Side-chain replacements in a minibinder against cysteine dioxygenase

The target is cysteine dioxygenase from Actinomycetota.

Target sequence: MGTTQIRTVTELTDLVDGVRAAVAAHVDWPATARLVAEHLRRHLPSPDVLTAEQRLGSPDGYRSHTLYVEPDGSFSVIAVVWRPGQITRIHDHLTWCVFGVIQGVEHEELYDADLNLVGRNDNHAGDVSGFAPPGDIHRVHNTAGTTAISIHIYGTDVTRIGSSVRRYYN

Starting binder sequence: MSSFYESDVPLTPTQRNYMEQLAYMVRHVFPETYAEFRRYFDQGDARKARQLLDKLLDLHKEQNR

Predicted complex (target, then binder):
């Protein structure tokens, strides 16, 4: 536990400090998401922010693990683990969102307000995506043969609200 | 600091800001309950505001089960 645990705390602290600075800039949500995405891209934590058991994921669906909640509720940092084939429903969000892939590949499908597919992205380890409502309807899918892990940052306390999702479309 | 169930304890400014932001995030899910939350929150009725915030968050969680 020793050295890995200490380094993981340091990596998370560095990420959190930069997100806090981005939020404290008091700009609109799209700009906040861009600032947070730029910081996350340079400071992606290692998969060791999760335990070995957590990194295995679950056969019952993708799993979320809360890593940090800012005391004033202004943002949360979550890890999500996706076994092959695991997929979200089509949804949009309550607030600005940023995610970065730290292991594997996460396929992102983008939708317009009429639920037409308008784009697709493969997010590989190191890739970061950021967005804010409105116009943030998407679905995330592990289409690869290996477990994927991503870091998600949301502009709210997801532990009290339950999730960042505003609405499911399917 | 994070407990909204201490119903008779006055809200600190930090707790008020936190409650307001949480309620705002889910305001569209149940607009009538949000409006009721706003009335008691603006009146300084900490007990009712806490109860209505918990109701909003429970409704949001049920919708997103």
């Amino acid at each position: 536990m020793g050295t890995t645990q200490i380094r993981t705390v340091t990596e998370l602290t560095d990420l959190v400090d930069g997100v806090r600075a981005a939020v404290a800039a008091h700009v609109d949500w799209p700009a906040t998401a861009r600032l947070v995405a730029e910081h996350l891209r340079r400071h992606l934590p290692s998969p060791d922010v999760l335990t070995a058991e957590q990194r295995l994921g679950s056969p019952d669906g993708y799993r979320s693990h809360t890593l940090y909640v800012e005391p004033d509720g202004s943002f949360s940092v979550i890890a999500v683990v996706w076994r092959p084939g695991q997929i979200t429903r089509i949804h949009d969000h309550l607030t600005w969102c940023v995610f970065g892939v730290i292991q594997g590949v996460e396929h992102e499908e983008l939708y317009d307000a009429d639920l037409n597919l308008v784009g697709r992205n493969d997010n590989h380890a190191g890739d970061v995506s950021g967005f804010a409502p409105p116009g943030d309807i998407h679905r995330v899918h592990n289409t690869a043969g290996t477990t994927a892990i991503s870091i998600h940052i949301y502009g709210t306390d997801v532990t009290r609200i339950g999730s960042s999702v505003r609405r499911y479309y399917n | 600091m994070s407990s909204f169930y201490e119903s008779d304890v006055p809200l600190t400014p930090t707790q008020r800001n936190y409650m307001e932001q949480l309620a705002y995030m889910v305001r569209h899910v149940f607009p009538e309950t949000y409006a009721e939350f706003r009335r008691y929150f603006d009146q300084g009725d900490a007990r009712k505001a806490r109860q209505l915030l918990d109701k909003l968050l429970d409704l949001h969680k049920e919708q997103n089960r």

All structures and binding effects described here are computed, not measured.

Step 1 makes the replacement Y18W in helix 1 of the binder. Y18 rests against the target's loop residues D72, G73 and D157, and hydrogen-bonds to D157. The model estimates that Y18W diminishes binding. The variant cannot be placed reliably on the target. Tryptophan is bulkier than tyrosine and lacks its hydroxyl, so it may fit these loops poorly. The starting design remains the best so far.

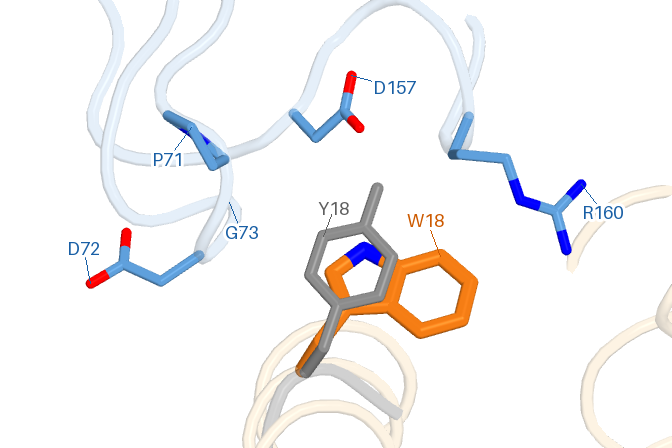
Y18W laid onto the earlier pose, with the old side chain in gray, the new one in orange, and target residues including D72, G73 and D157 in blue. Dashes in these pictures mark polar contacts in a single prediction; the text goes by what most predictions agree on, which may be fewer bonds.

Step 2 combines F4D, in a binder loop, with V26L, in helix 1. F4 only grazes target R160, while V26 touches target I161. Next to the best design so far, this variant is predicted to bind better. D4 makes no lasting contact, but L26 reaches both L94 and I161 of the target, and binder L22 now meets I161 too. The longer leucine plausibly fills out a hydrophobic patch, although the step does not separate the two replacements. Both are carried forward.

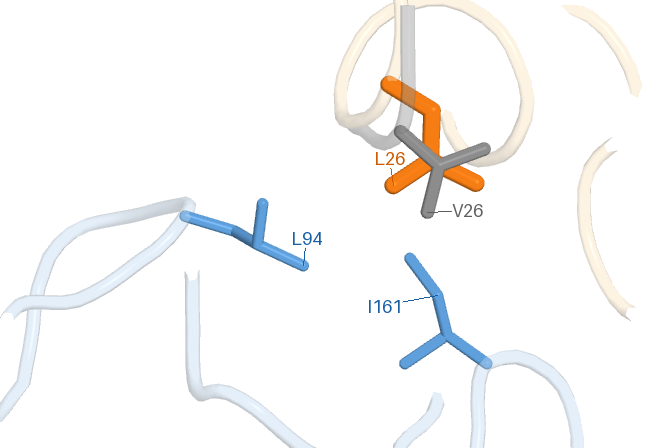
V26L beside target L94 and I161.

Step 3 tries L26H, at the leucine lying against target L94 and I161. Compared with the best design so far, L26H produces far looser predicted binding. No dependable pose emerges. A polar imidazole ring is probably a poor partner for two aliphatic side chains, which offer it no hydrogen bonds. L26 stays.

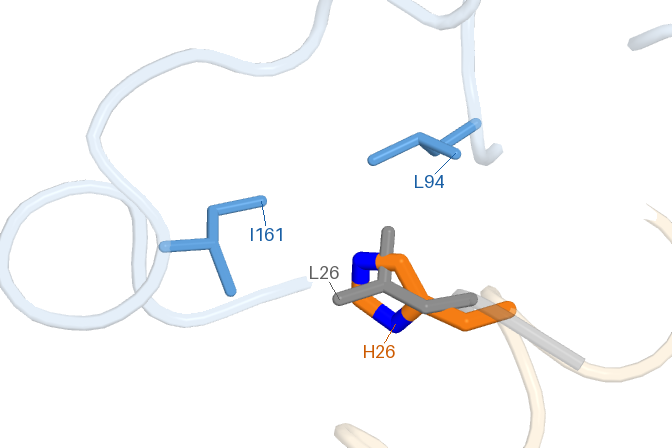
L26H beside target L94 and I161.

Step 4 pairs D54E with L57V in helix 3. D54 forms a salt bridge with target R160, and L57 touches both R160 and its helical neighbor I161. Swapping in the pair is expected to leave a weaker binder. E54 keeps the salt bridge, but V57 reaches only R160, and binder K61 now lies near that same positive residue. Lost hydrophobic contact and charge repulsion could both contribute, and neither replacement can be blamed alone. Neither is kept.

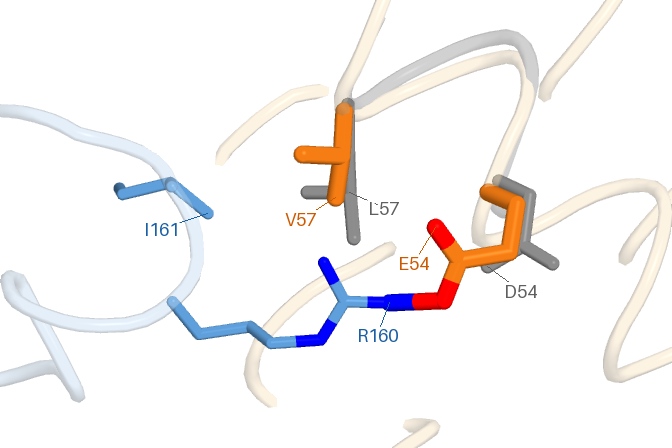
D54E and L57V with target R160 and I161.

Step 5 makes L22F in helix 1, where the leucine contacts target R160 and I161. Were the binder to take on L22F, the predicted result would be a large loss of binding. The model finds no convincing placement for it, perhaps because a rigid aromatic ring needs more room than this part of the interface allows. L22 is retained.

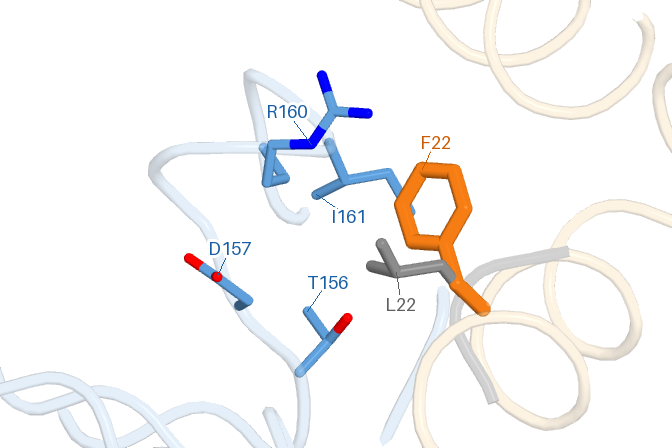
L22F laid onto the earlier pose, near target T156, D157, R160 and I161.

Step 6 combines Y18F and L26K. Y18 lies against target D72, G73, D157 and R160 and hydrogen-bonds to D157, while L26 touches target L94 and I161. The double replacement severely compromises predicted affinity, and the pose becomes uncertain. Phenylalanine removes the hydrogen-bonding hydroxyl, and lysine brings a charge to a hydrophobic patch. The second explanation agrees with L26H, but either change could matter. Both are dropped.

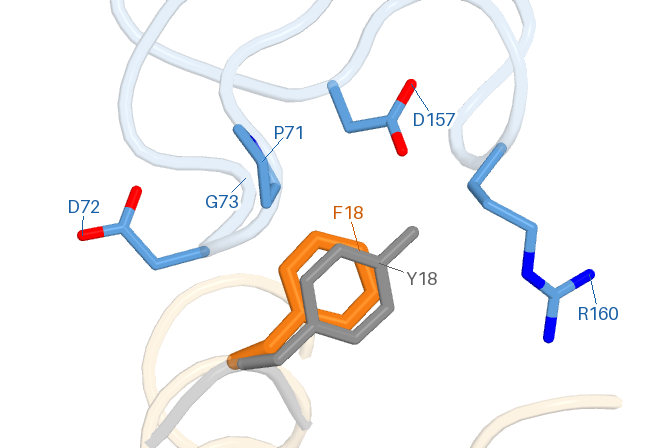
Y18F laid onto the earlier pose, near target D72, G73, D157 and R160.

Step 7 tries L57F, at the helix 3 leucine that touches target R160 and I161. The model estimates that L57F boosts binding. F57 keeps both partners, and the binder shifts on the target. Binder T14 gains a hydrogen bond to target H26, binder N17 meets the same histidine, and binder Q15 meets target D72. In exchange, binder Y18 leaves target D157 and binder L22 leaves target R160. The broad ring may cover the arginine and isoleucine better while favoring a position that engages the start of helix 1. L57F is carried forward.

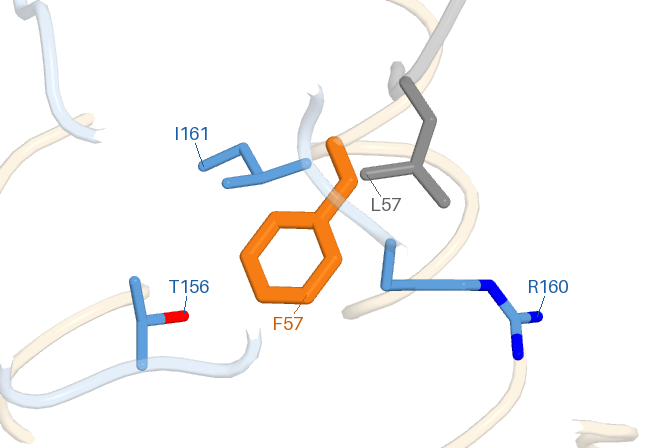
L57F with target T156, R160 and I161.

Step 8 introduces L22Y and L26Y together. In the current pose, both leucines touch target L94. Next to the best design so far, this variant is predicted to bind far worse. It has no trustworthy pose. Two large rings with polar tips probably crowd a surface that suits leucine, although their separate effects are unknown. Both leucines stay.

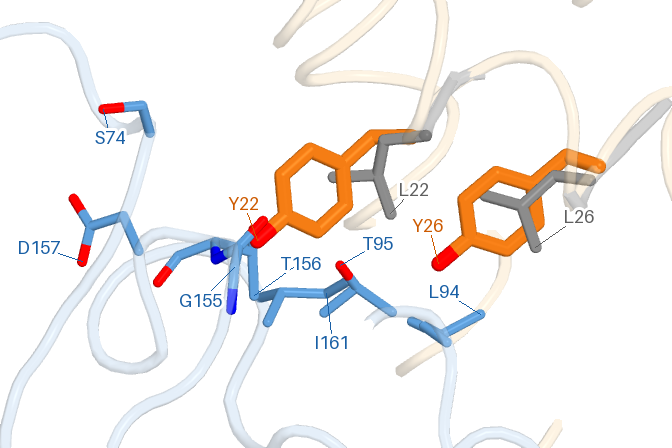
L22Y and L26Y laid onto the earlier pose, with target residues including L94, T95, T156 and I161.

Step 9 makes D54W, replacing the aspartate that pairs with target R160. Compared with the best design so far, D54W produces much looser modelled binding. W54 lies against R160 but cannot form a salt bridge. The missing charge need not be the cause, since the bulk of an indole ring may itself be hard to accommodate beside the arginine. The replacement is set aside.

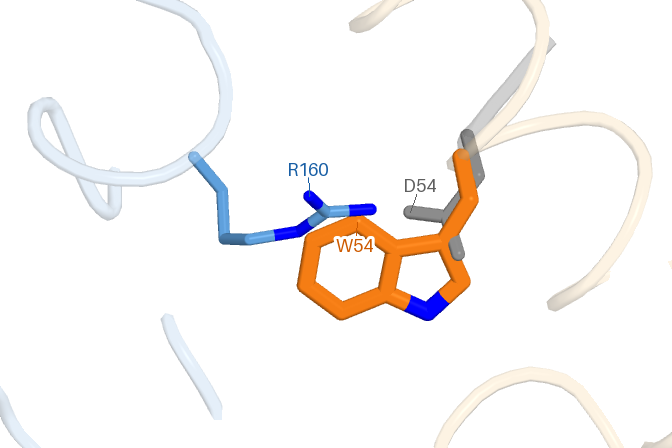
D54W beside target R160.

Step 10 tests Y5L, at a binder loop residue with no persistent target contact. Swapping in Y5L is expected to leave a far weaker binder. L5 makes no lasting contact either, yet the pose shifts. Binder T14 and N17 lose target H26, and binder Q15 lets go of target D72. Meanwhile, binder Y18 regains its hydrogen bond to target D157, binder Q21 bonds to the backbone of target D72, and binder L22 returns to target R160. Contacts at position 5 do not explain the result, so the effect may be indirect. Y5 is retained.

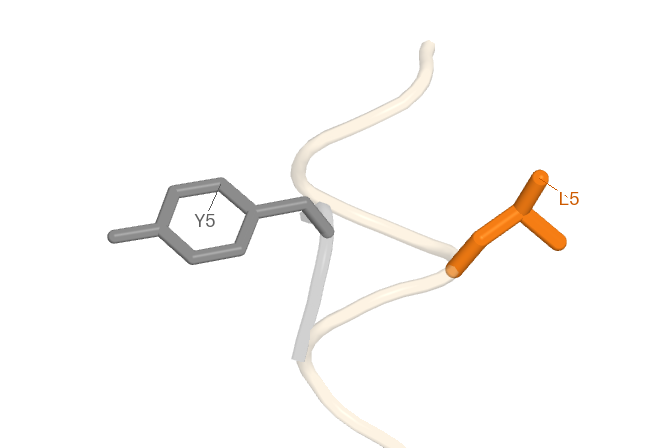
Y5L, with the old binder laid onto the new pose and no target residue near enough to draw.

Step 11 combines P13S and N17S in helix 1. P13 only brushes target H26, while N17 rests against it. Were the binder to take on both, the predicted result would be a large loss of binding. Neither serine holds a target contact. The binder shifts, losing the links from T14 to target H26, Q15 to target D72 and Y18 to target S74, as Y18 returns to target D157 and R160. Serine may be too short at position 17, or losing proline may alter the start of the helix. Neither replacement is kept.

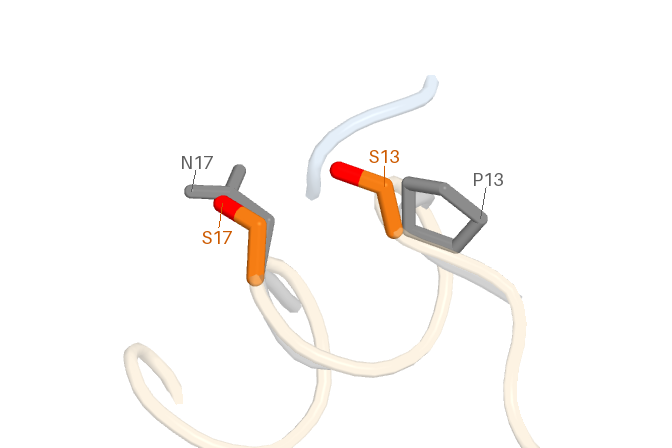
P13S and N17S, with the old binder laid onto the new pose and no target residue near enough to draw.

Step 12 makes H60L in helix 3. H60 touches target L94, I161 and R166 and hydrogen-bonds to the backbone of target V165. The replacement severely compromises computed affinity, leaving no reliable pose. Histidine can lie against hydrophobic groups while bonding through its ring nitrogens, and leucine probably fails because it can do only the first. H60 stays.

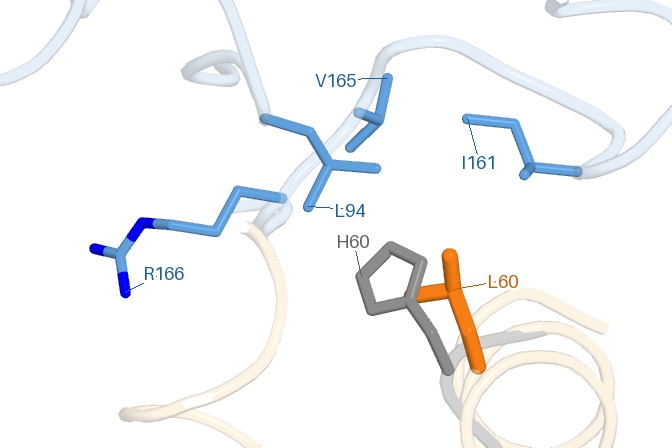
H60L among target L94, I161, V165 and R166.

Step 13 tries K61W at the neighboring lysine, which contacts target I161. The model estimates that K61W greatly diminishes binding, and it cannot settle on a placement. Lysine offers a slender, flexible chain whose charged tip can remain in water, whereas tryptophan may be too wide to lie along this stretch of the target. K61 is retained.

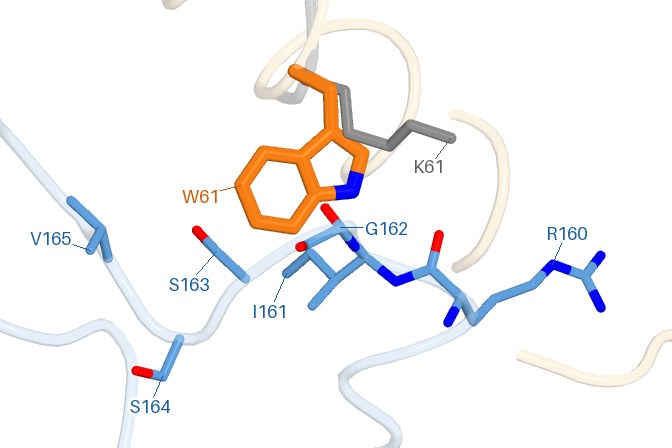
K61W laid onto the earlier pose, alongside target R160 through V165.

Step 14 makes M1A at the binder's N terminus, where methionine has only glancing contact with target R160. Next to the best design so far, the M1A variant is predicted to bind worse. A1 has no stable contact, and the pose shifts. Binder Y18 returns to target D157 and binder Q21 bonds to the backbone of target D72, while binder T14, Q15 and N17 lose their contacts with target H26 and D72. This resembles the shift with Y5L, but the local contacts do not explain it. M1 stays.

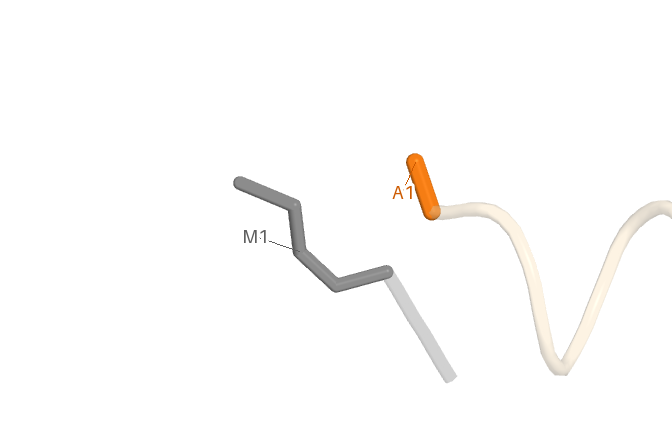
M1A, with the old binder laid onto the new pose and no target residue near enough to draw.

Step 15 tests N17Q, at the helix 1 asparagine resting against target H26. Compared with the best design so far, N17Q produces far looser predicted binding. No dependable pose is found. Glutamine keeps the amide and adds just one methylene group, which suggests that side-chain length matters beside this histidine. N17 is retained.

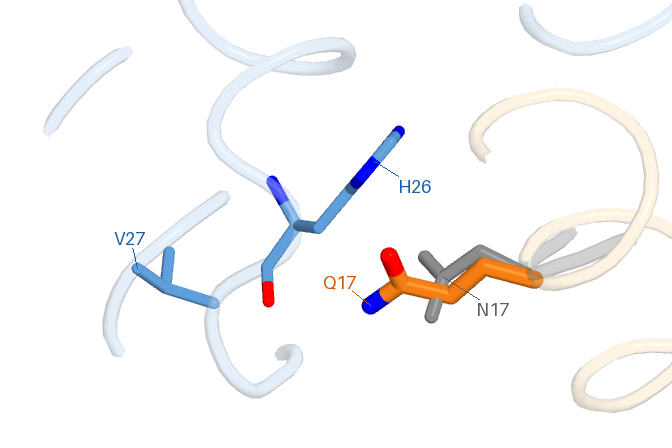
N17Q laid onto the earlier pose, beside target H26 and V27.

Step 16 pairs H28E in helix 1 with D54A in helix 3. H28 has no regular partner on the target, while D54 forms the salt bridge with target R160. Swapping in the pair is expected to leave a stronger binder. E28 makes no lasting contact, and A54 only skims R160. Binder H60 gains a hydrogen bond to the backbone of target S163 and loses contact with target R166. The D54 salt bridge is evidently dispensable in this combination. Alanine is small and favors helices, which could explain the contrast with tryptophan, but H28E may also be responsible. Both are carried forward.

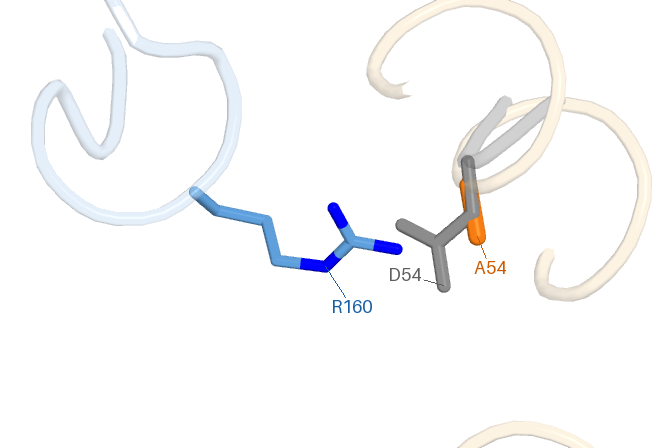
D54A beside target R160.

Step 17 makes D4F, restoring the starting residue at a loop position where aspartate holds no target contact. Were the binder to take on D4F, the predicted result would be an improvement in binding. F4 now lies against target D72, to which binder Q15 gains a hydrogen bond. Binder T14 settles against target V23 and H26, while binder N17 leaves that histidine. The ring probably helps by adding contact surface and removing a negative charge near D72. This hints that V26L supplied the benefit in step 2, although the pose has changed since then. D4F is carried forward.

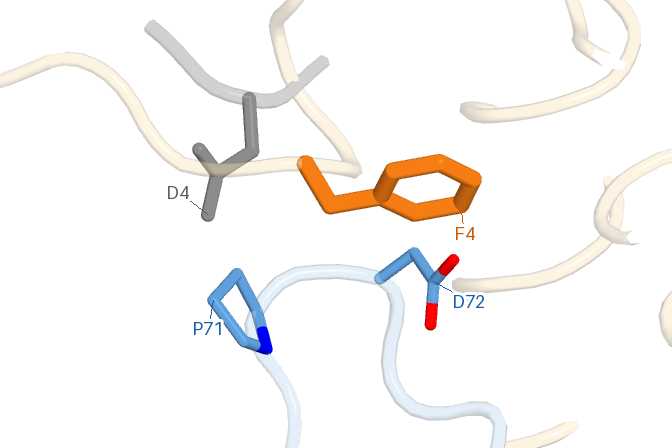
D4F near target P71 and D72, with the old binder laid onto the new pose.

Step 18 tries Q15H in helix 1, where glutamine touches and hydrogen-bonds to target D72. The replacement compromises predicted affinity. H15 keeps both interactions, so the contacts at this position do not explain the loss. Elsewhere, binder Y18 trades its contact and hydrogen bond with target T156 for contact with target D72 and a bond to its backbone, and binder T14 loses target V23. The stiffer histidine may disturb how its neighbors sit. Q15 stays.

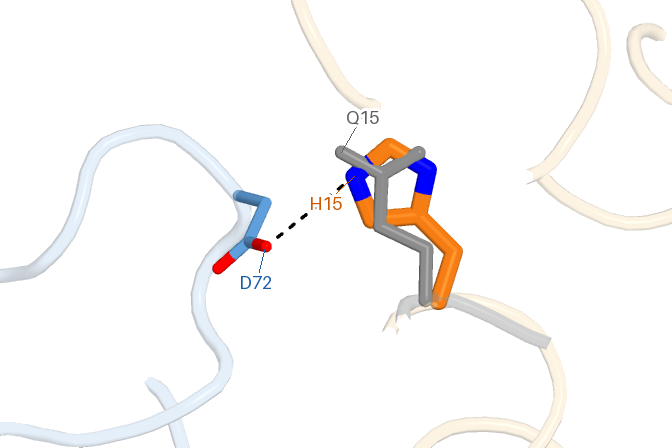
Q15H beside target D72.

The best design overall is the one from step 17. It differs from the start by V26L, H28E, D54A and L57F, is predicted to bind far better, and has a confidently modelled interface.

Final binder sequence: MSSFYESDVPLTPTQRNYMEQLAYMLREVFPETYAEFRRYFDQGDARKARQLLAKLFDLHKEQNR

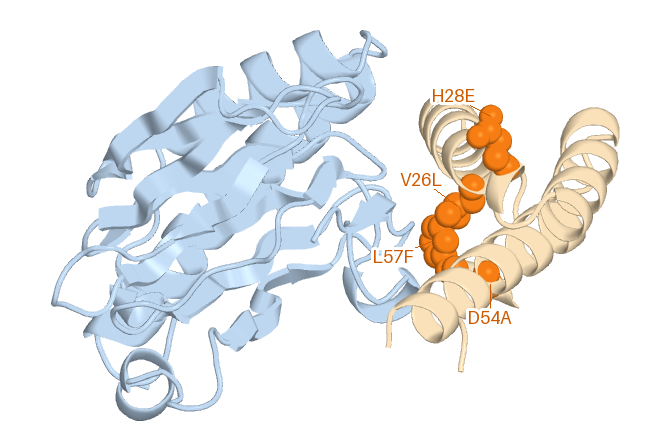
The whole final complex, with the target in pale blue, the binder in pale orange and the side chains that differ from the start as orange spheres.

The predictions favor a binder that covers the target's hydrophobic L94 and I161 and their surroundings with side chains of well-matched size. On the binder, that means leucine at 22 against target T156, leucine at 26 against target L94, and phenylalanine at 57 against target R160 and I161. Binder M25, which no step varies, extends this surface to target W29 and P133. Beside it, the favored residues combine close contact with hydrogen bonds to the target's backbone: histidine at 60 bonds to S163 and V165, and lysine at 61 to T159 and I161.

Toward the binder's N terminus, the predictions favor T14 against target V23 and H26, glutamine at 15 and phenylalanine at 4 against target D72, and tyrosine at 18 bonding to target G73 and T156. They also favor tyrosine at 5, which in the final complex bonds to target D157 and touches R160. Binder position 54 can be small, at least alongside E28, with binder D58 supplying a salt bridge to target R160.

The predictions disfavor polar or charged residues at binder position 26, aromatic rings at 22, tryptophan at 18, 54 or 61, and leucine at 60. They also favor leaving M1, P13 and N17 in place, since changes to residues with little direct contact can still unsettle how the binder sits on this target.